# An antibody interface with RNA polymerase III polypeptide F

The target is human DNA-directed RNA polymerase III 39 kDa polypeptide F variant.

Target sequence: GSSGSSGGQLDLLRSNTGLLYRIKDSQNAGKMKGSDNQEKLVYQIIEDAGNKGIWSRDVRYKSNLPLTEINKILKNLESKKLIKAVKSVSGPSSG

Starting antibody Fv, with each chain numbered sequentially: VH: QVQLQQSGAELVKPGASVKLSCTPSGFKSKFYWIQWVKQRPEQGLEWIGRIFIKFDITKYDPKFQGKATITADTSSNTAYLQLSSLTSEDTAVYYCASLQVDVGHGSVKSYWGQGTTVTVSS VL: DIEMTQSPSSLGVSVGEKVTMSCKSSQNLLDSGDNINLLAWYQQKPGQSPKLLIYWASTRASGVPDRFTGTGSGTDFTLTISSVKAEDLAVYYCQQFYSSTPTFGAGTKLELK

Co-folded model of the target and the binder:
Amino acid sequence: GSSGSSGGQLDLLRSNTGLLYRIKDSQNAGKMKGSDNQEKLVYQIIEDAGNKGIWSRDVRYKSNLPLTEINKILKNLESKKLIKAVKSVSGPSSG
Amino acid sequence: QVQLQQSGAELVKPGASVKLSCTPSGFKSKFYWIQWVKQRPEQGLEWIGRIFIKFDITKYDPKFQGKATITADTSSNTAYLQLSSLTSEDTAVYYCASLQVDVGHGSVKSYWGQGTTVTVSS
Amino acid sequence: DIEMTQSPSSLGVSVGEKVTMSCKSSQNLLDSGDNINLLAWYQQKPGQSPKLLIYWASTRASGVPDRFTGTGSGTDFTLTISSVKAEDLAVYYCQQFYSSTPTFGAGTKLELK
């Protein structure tokens, strides 16, 4: 199944089943202390997206950072519990 | 409406330096980065570099390292391009530009300043 | 850096003609994560700033007439104008956004015969 084939693709897909990122808890913002400027930029982009969240590819476009850097930063922010991935639940495609 | 306002034309002597500015105005969303693009008379577009204004993160095309210095003032949301040791090859129009991604609609808009003409005369 | 090669360098046309122009990159521009080609086309009319026409290789920017079509994938991209109007006389540039140094092609100048 898809769960075992490529974990990185699930973080990067723009689809009904893709991942959005949003701020997990604004009270955790203090954990950004000491983060590099690229992490702070990505955090700010996600924070500006608000409760709607933001697709990982739009973080790439807004940040103009390489995909590999975006993936590393997103994983690090998620491990620090500063952001969370919101799994998109899609209904079956009607077509 | 988002607009990028650039500083006025410059007439300068070889060997001097010049500092150009680019200020976003009339916008409701944040510009995260501003890029600079050079266009010599009747020639194509050359990417110089870009800056993330709030975080002072820069990247340059290697051809412009040592020639161009990109800075920003976060309080005025203004990006700057400084060109040093000017020669006739630096005579060009210099544009600033940025992208705005609308997440809700999945669309992209590109905004360009009006350009600043720099003329290096001997 | 990724080198962008545009051809032809100039192209003489009459109003109403269909035209195509090529943009080739030295590296694959397909973003494997999103399956999107990170390539844009710009139009620059005389005395004006560039204007975005096409992004992601094939998506028209807002307000761009449907006579402008971008196609291609990977390393080979084409901009087509199905029926040229006088207002389309301009230089057309491609730009890649795959790398952190988003380089331009040299341009294709579209001019009247």

All structures and binding outcomes here are computational predictions, and none has been measured.

## The first loops of the heavy and light chains

When heavy phenylalanine 31 to tyrosine and light aspartate 31 to glutamate are introduced into the starting design, predicted binding improves. Heavy Phe31 has no steady contact, whereas tyrosine lies against target Ile45, Asp48 and Lys62 and hydrogen-bonds to Asp48. Light Glu31 keeps the salt bridge to target Arg60.

The added hydroxyl plausibly suits the acidic patch, but neither change is isolated, and the pose shifts, costing heavy Tyr32 its bond to target Asp48. This mutant becomes the reference, the design on which further changes are built and judged.

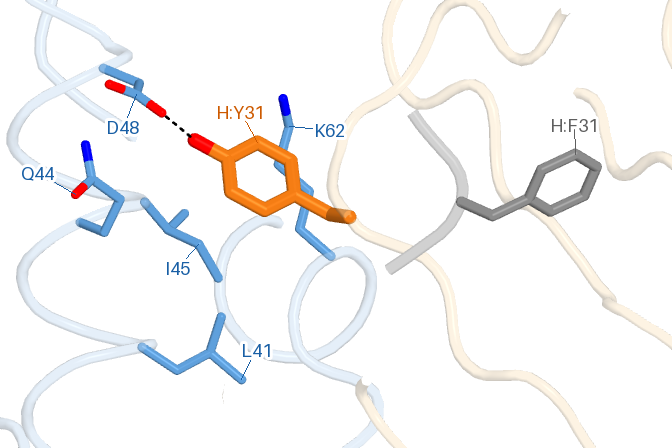
Heavy phenylalanine 31 (gray) to tyrosine (orange), with target Ile45, Asp48 and Lys62 (blue) and the old binder overlaid on the new pose. Throughout, dashed lines are the polar contacts of just the one model drawn; only those that persist from model to model count as bonds in the text.

Predicted binding under heavy tyrosine 31 to histidine and light serine 100 to proline is impaired. In a shifted pose, histidine still bonds to target Asp48 but trades tyrosine's packing for contact with target Gln44. Heavy Lys30 loses its salt bridge to target Asp48, and light Pro100 gives up serine's contact with target Pro66. Either change could be responsible.

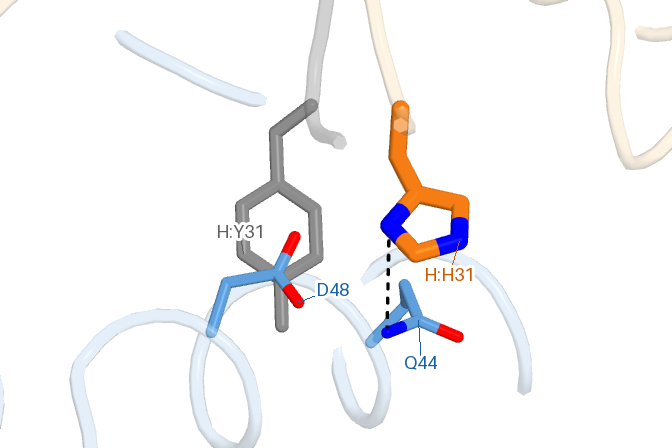
Heavy tyrosine 31 to histidine, with target Gln44 and Asp48.

## Heavy CDR3 and the light loops

If heavy glycine 106 to leucine is tested, it should come out ahead of the reference. Glycine only grazes the target, while leucine rests against target Leu10, Leu13 and Arg14. Burying nonpolar surface where there was no side chain probably explains the gain. This mutant becomes the reference.

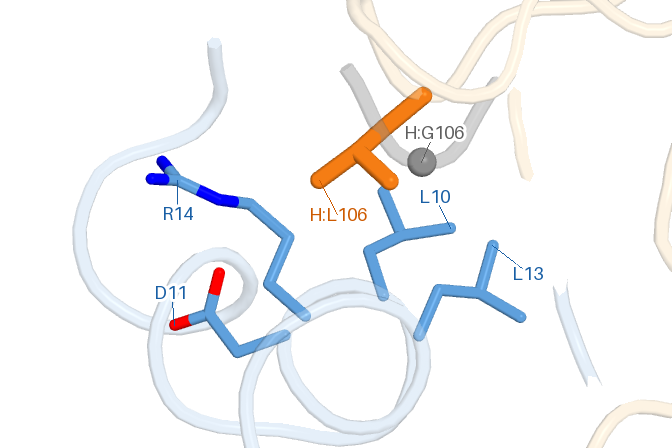
Heavy glycine 106 to leucine, with target Leu10, Leu13 and Arg14.

Heavy leucine 106 to methionine is expected to leave binding about as it is. Methionine settles on target Leu12 instead, and light Ile36 and Trp56 lose contact with target Leu13. The site seems to accept either sizeable hydrophobic side chain. The reference keeps leucine.

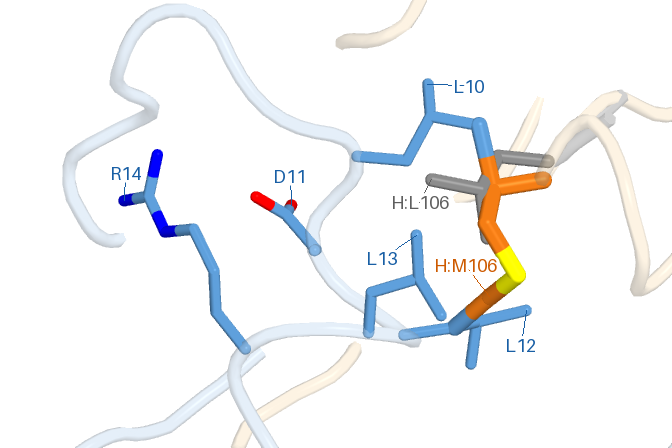
Heavy leucine 106 to methionine, with target Leu10 through Arg14.

The mutant combining heavy leucine 106 to valine, light aspartate 34 to glutamate and light serine 99 to histidine has far lower predicted affinity than the reference. Neither heavy Val106 nor light His99 holds a steady contact. Light Glu34 lies against target Arg57, abandoning aspartate's hydrogen bond and packing with target Tyr61. Valine may be too short and glutamate too long, though their effects cannot be separated.

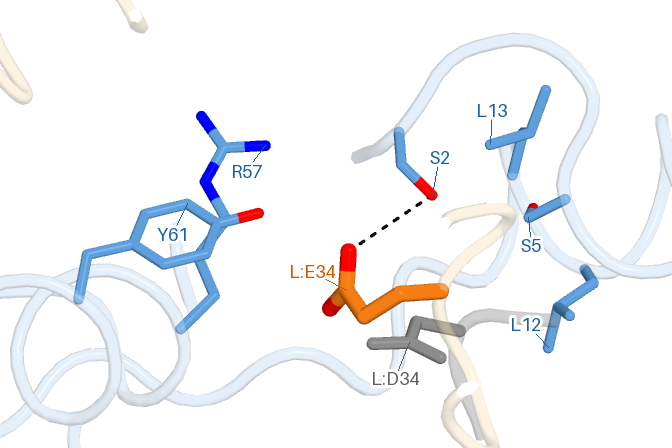
Light aspartate 34 to glutamate, with target residues including Arg57 and Tyr61.

## Heavy CDR2 and the light-chain rim

When heavy lysine 30 to asparagine, heavy phenylalanine 55 to threonine and light glycine 33 to tyrosine enter the reference, predicted binding is greatly weakened. The mutant cannot be placed reliably on the target, so only the old contacts offer clues. Heavy Lys30 forms a salt bridge with target Asp48, and heavy Phe55 covers Lys40, Leu41 and Gln44 on a target helix. Removing both the charge and the ring is a plausible cause.

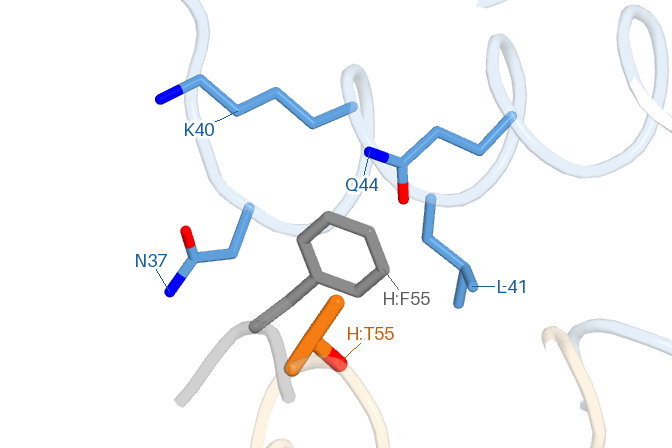
Heavy phenylalanine 55 to threonine, with target Asn37, Lys40, Leu41 and Gln44.

Modelled binding under heavy lysine 54 to tyrosine, heavy phenylalanine 55 to leucine and light serine 99 to glycine is severely impaired. Again, no trustworthy arrangement emerges. Heavy Lys54 and light Ser99 only brush the target in the reference, so suspicion falls on the missing ring, although this mutant does not isolate it.

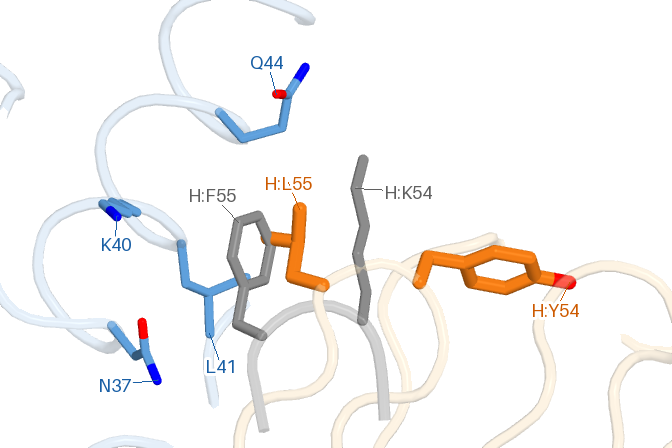
Heavy phenylalanine 55 to leucine and heavy lysine 54 to tyrosine, with target Asn37, Lys40, Leu41 and Gln44.

If heavy phenylalanine 52 to leucine is tested, it should fall behind the reference. Both side chains meet target Leu41, but elsewhere heavy Tyr31 trades target Lys62 for Leu41, and light Asp34 loses its packing with target Tyr61. The larger ring may help seat the surrounding interface.

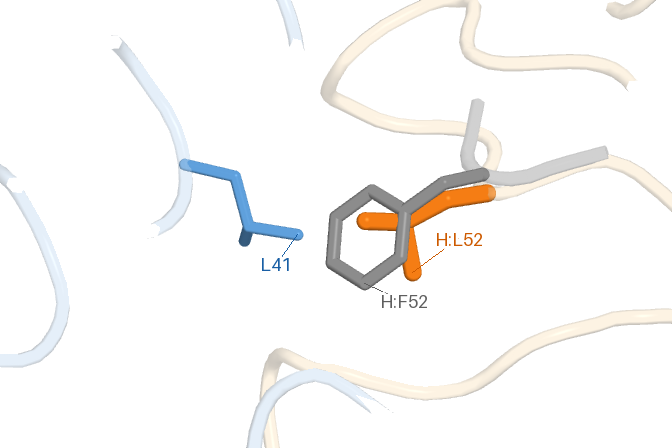
Heavy phenylalanine 52 to leucine, with target Leu41.

Light serine 99 to threonine is expected to make little difference to binding. Both residues merely skim target Pro66, so the extra methyl group seems to have little to do. Heavy Leu106 loses contact with target Leu10 at no evident cost, and the reference stays.

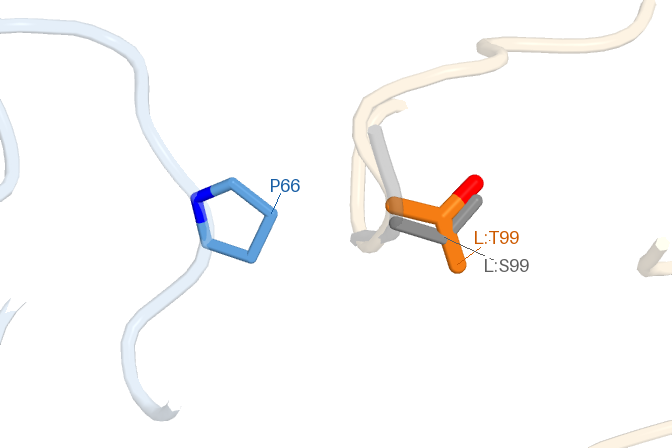
Light serine 99 to threonine, with target Pro66.

With heavy phenylalanine 55 to leucine alone, computed affinity is far lower than that of the reference. Leucine keeps contact with target Leu41 but loses Lys40, Gln44 and the hydrogen bond from its own backbone to target Asn37. The pose shifts, and heavy Leu106 leaves target Leu10 and Arg14. Hydrophobicity alone appears insufficient here: a broad, flat ring probably spans the helix face in a way that leucine cannot.

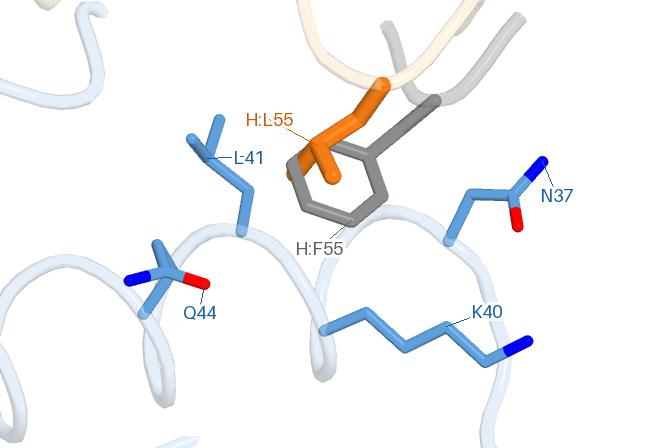
Heavy phenylalanine 55 to leucine, with target Asn37, Lys40, Leu41 and Gln44.

## Around target Arg60 and Asn64

When heavy histidine 105 to threonine, light leucine 38 to tyrosine and light proline 102 to phenylalanine are introduced, predicted binding improves. Light Leu38 hardly reaches target Arg60, whereas tyrosine lies against it and hydrogen-bonds to it, as suits a ring with a polar tip. Light Phe102 only grazes target Asn64, and heavy position 105 has no steady contact before or after.

The pose also shifts. Heavy Lys59 gains a hydrogen bond to target Gln38 and a salt bridge to Glu69, the backbone of heavy Leu99 bonds to target Asn64, and heavy Leu106 leaves target Leu10 and Leu13. No single change can take the credit, and all three pass into the reference.

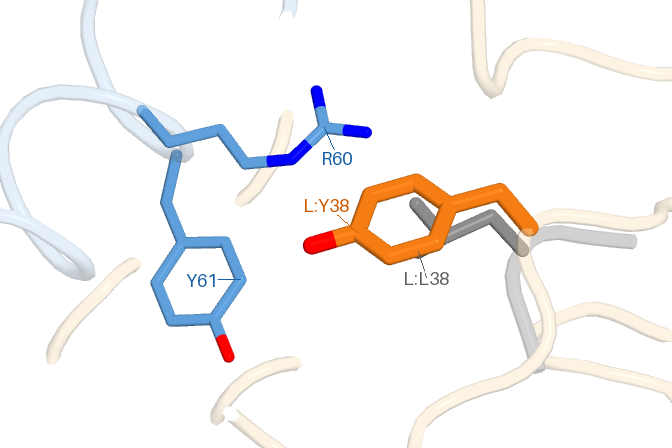
Light leucine 38 to tyrosine, with target Arg60 and Tyr61.

Predicted binding under heavy tryptophan 33 to serine is sharply impaired. Tryptophan bonds to the backbone of target Ser63 and rests on Leu65. Serine finds a hydrogen bond to target Asn64, but the pose moves: heavy Arg50 loses its bond to the target Asn64 backbone, and heavy Phe55 loses target Asn37 and Lys40. The bulky indole likely braces the interface in a way that new polar contacts cannot replace.

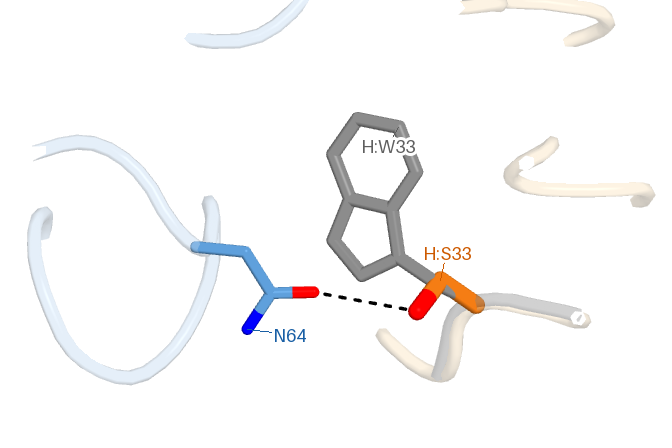
Heavy tryptophan 33 to serine, with target Asn64.

## Around target Asn37 and Gln38

If heavy aspartate 56 to arginine is tested, it should come out level with the reference. Either residue makes only glancing contact with target Asn37, which may be why even a charge reversal is tolerated. The change is not kept.

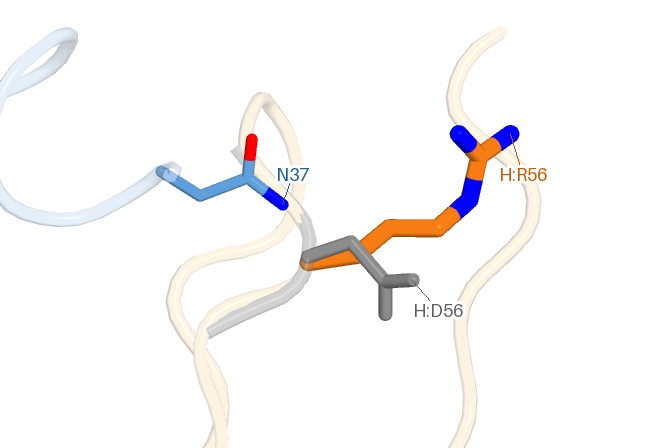
Heavy aspartate 56 to arginine, with target Asn37.

Heavy isoleucine 57 to tyrosine is expected to weaken binding. Isoleucine fits against target Asn37, Gln38 and Leu41. Tyrosine exchanges target Leu41 for Leu65 and bonds to Gln38, while heavy Lys59 loses its bond to that same residue. The new hydrogen bond thus seems only to replace an old one, at the price of nonpolar packing on the helix.

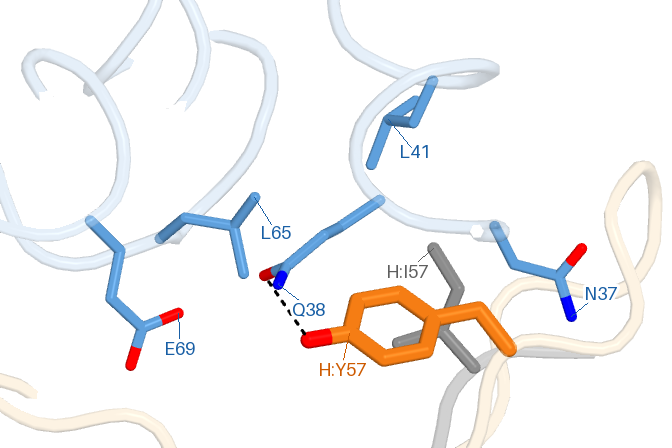
Heavy isoleucine 57 to tyrosine, with target Asn37, Gln38, Leu41 and Leu65.

## Light CDR3

The mutant with light tyrosine 98 to arginine and light serine 99 to glycine has a predicted affinity similar to that of the reference. Light position 98 bonds to target Arg60 through its backbone, which arginine also supplies, and light position 99 stays at the fringe of target Pro66. Neither side chain appears essential, and the reference stays.

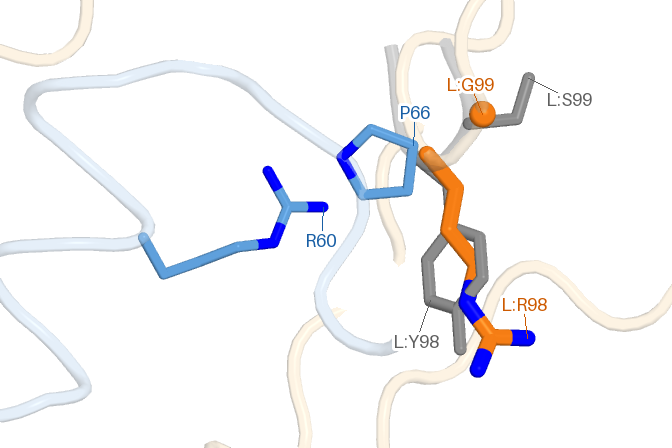
Light tyrosine 98 to arginine and light serine 99 to glycine, with target Arg60 and Pro66.

When heavy aspartate 56 to serine, heavy leucine 106 to methionine and light serine 100 to tyrosine are introduced, predicted binding is essentially unchanged. Heavy Ser56 has no steady contact, and heavy Met106 rests on target Tyr61, as leucine now does. Light Tyr100 keeps serine's contact with target Pro66 and bond to Glu69, and adds packing against target Leu65 and Glu69. However, heavy Lys59 loses its salt bridge to that glutamate, so gains and losses may cancel. These changes are not kept.

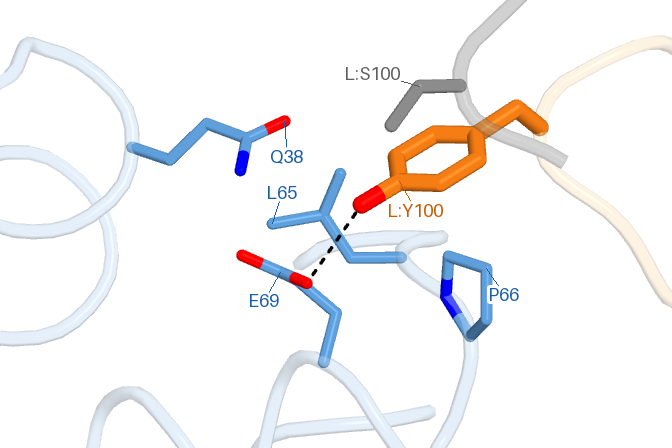
Light serine 100 to tyrosine, with target Leu65, Pro66 and Glu69.

## The whole interface

The best design is predicted to bind far better than the start. It carries heavy Tyr31, Thr105 and Leu106 together with light Glu31, Tyr38 and Phe102.

Final sequence: VH: QVQLQQSGAELVKPGASVKLSCTPSGFKSKYYWIQWVKQRPEQGLEWIGRIFIKFDITKYDPKFQGKATITADTSSNTAYLQLSSLTSEDTAVYYCASLQVDVGTLSVKSYWGQGTTVTVSS VL: DIEMTQSPSSLGVSVGEKVTMSCKSSQNLLESGDNINYLAWYQQKPGQSPKLLIYWASTRASGVPDRFTGTGSGTDFTLTISSVKAEDLAVYYCQQFYSSTFTFGAGTKLELK

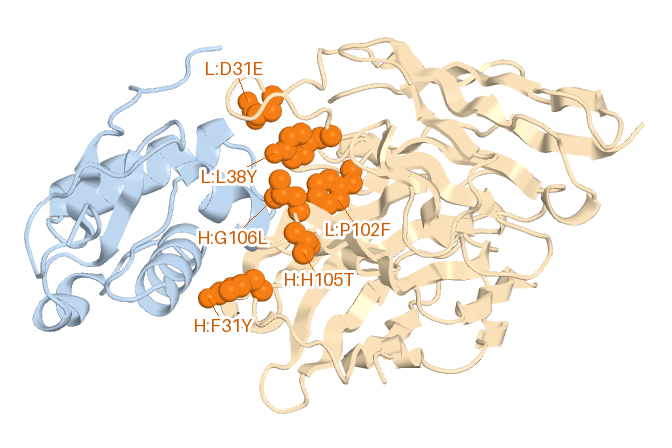
The final complex, with the target pale blue, the binder pale orange and side chains that differ from the start as orange spheres.

The predictions favor aromatic rings at heavy Phe52 and Phe55 and a compact hydrophobic side chain at heavy Ile57, all gathered around target Leu41, with heavy Trp33 against target Ser63 and Leu65. Heavy position 106 does best with leucine or methionine. Single changes support each of these preferences.

The favored polar contacts are less certain, because their evidence comes from combined changes or from the modelled structure. Heavy Lys30 and Tyr31 meet target Asp48, light Glu31 and Tyr38 meet target Arg60, light Asp34 bonds to target Tyr61, and heavy Lys59 pairs with target Gln38 and Glu69.

Heavy position 56 and light positions 98 and 99 accept some variation without predicted gain. The predictions argue against shrinking the rings at heavy positions 33, 52 and 55, and against a tyrosine at heavy position 57, which gains a hydrogen bond while existing contacts are lost.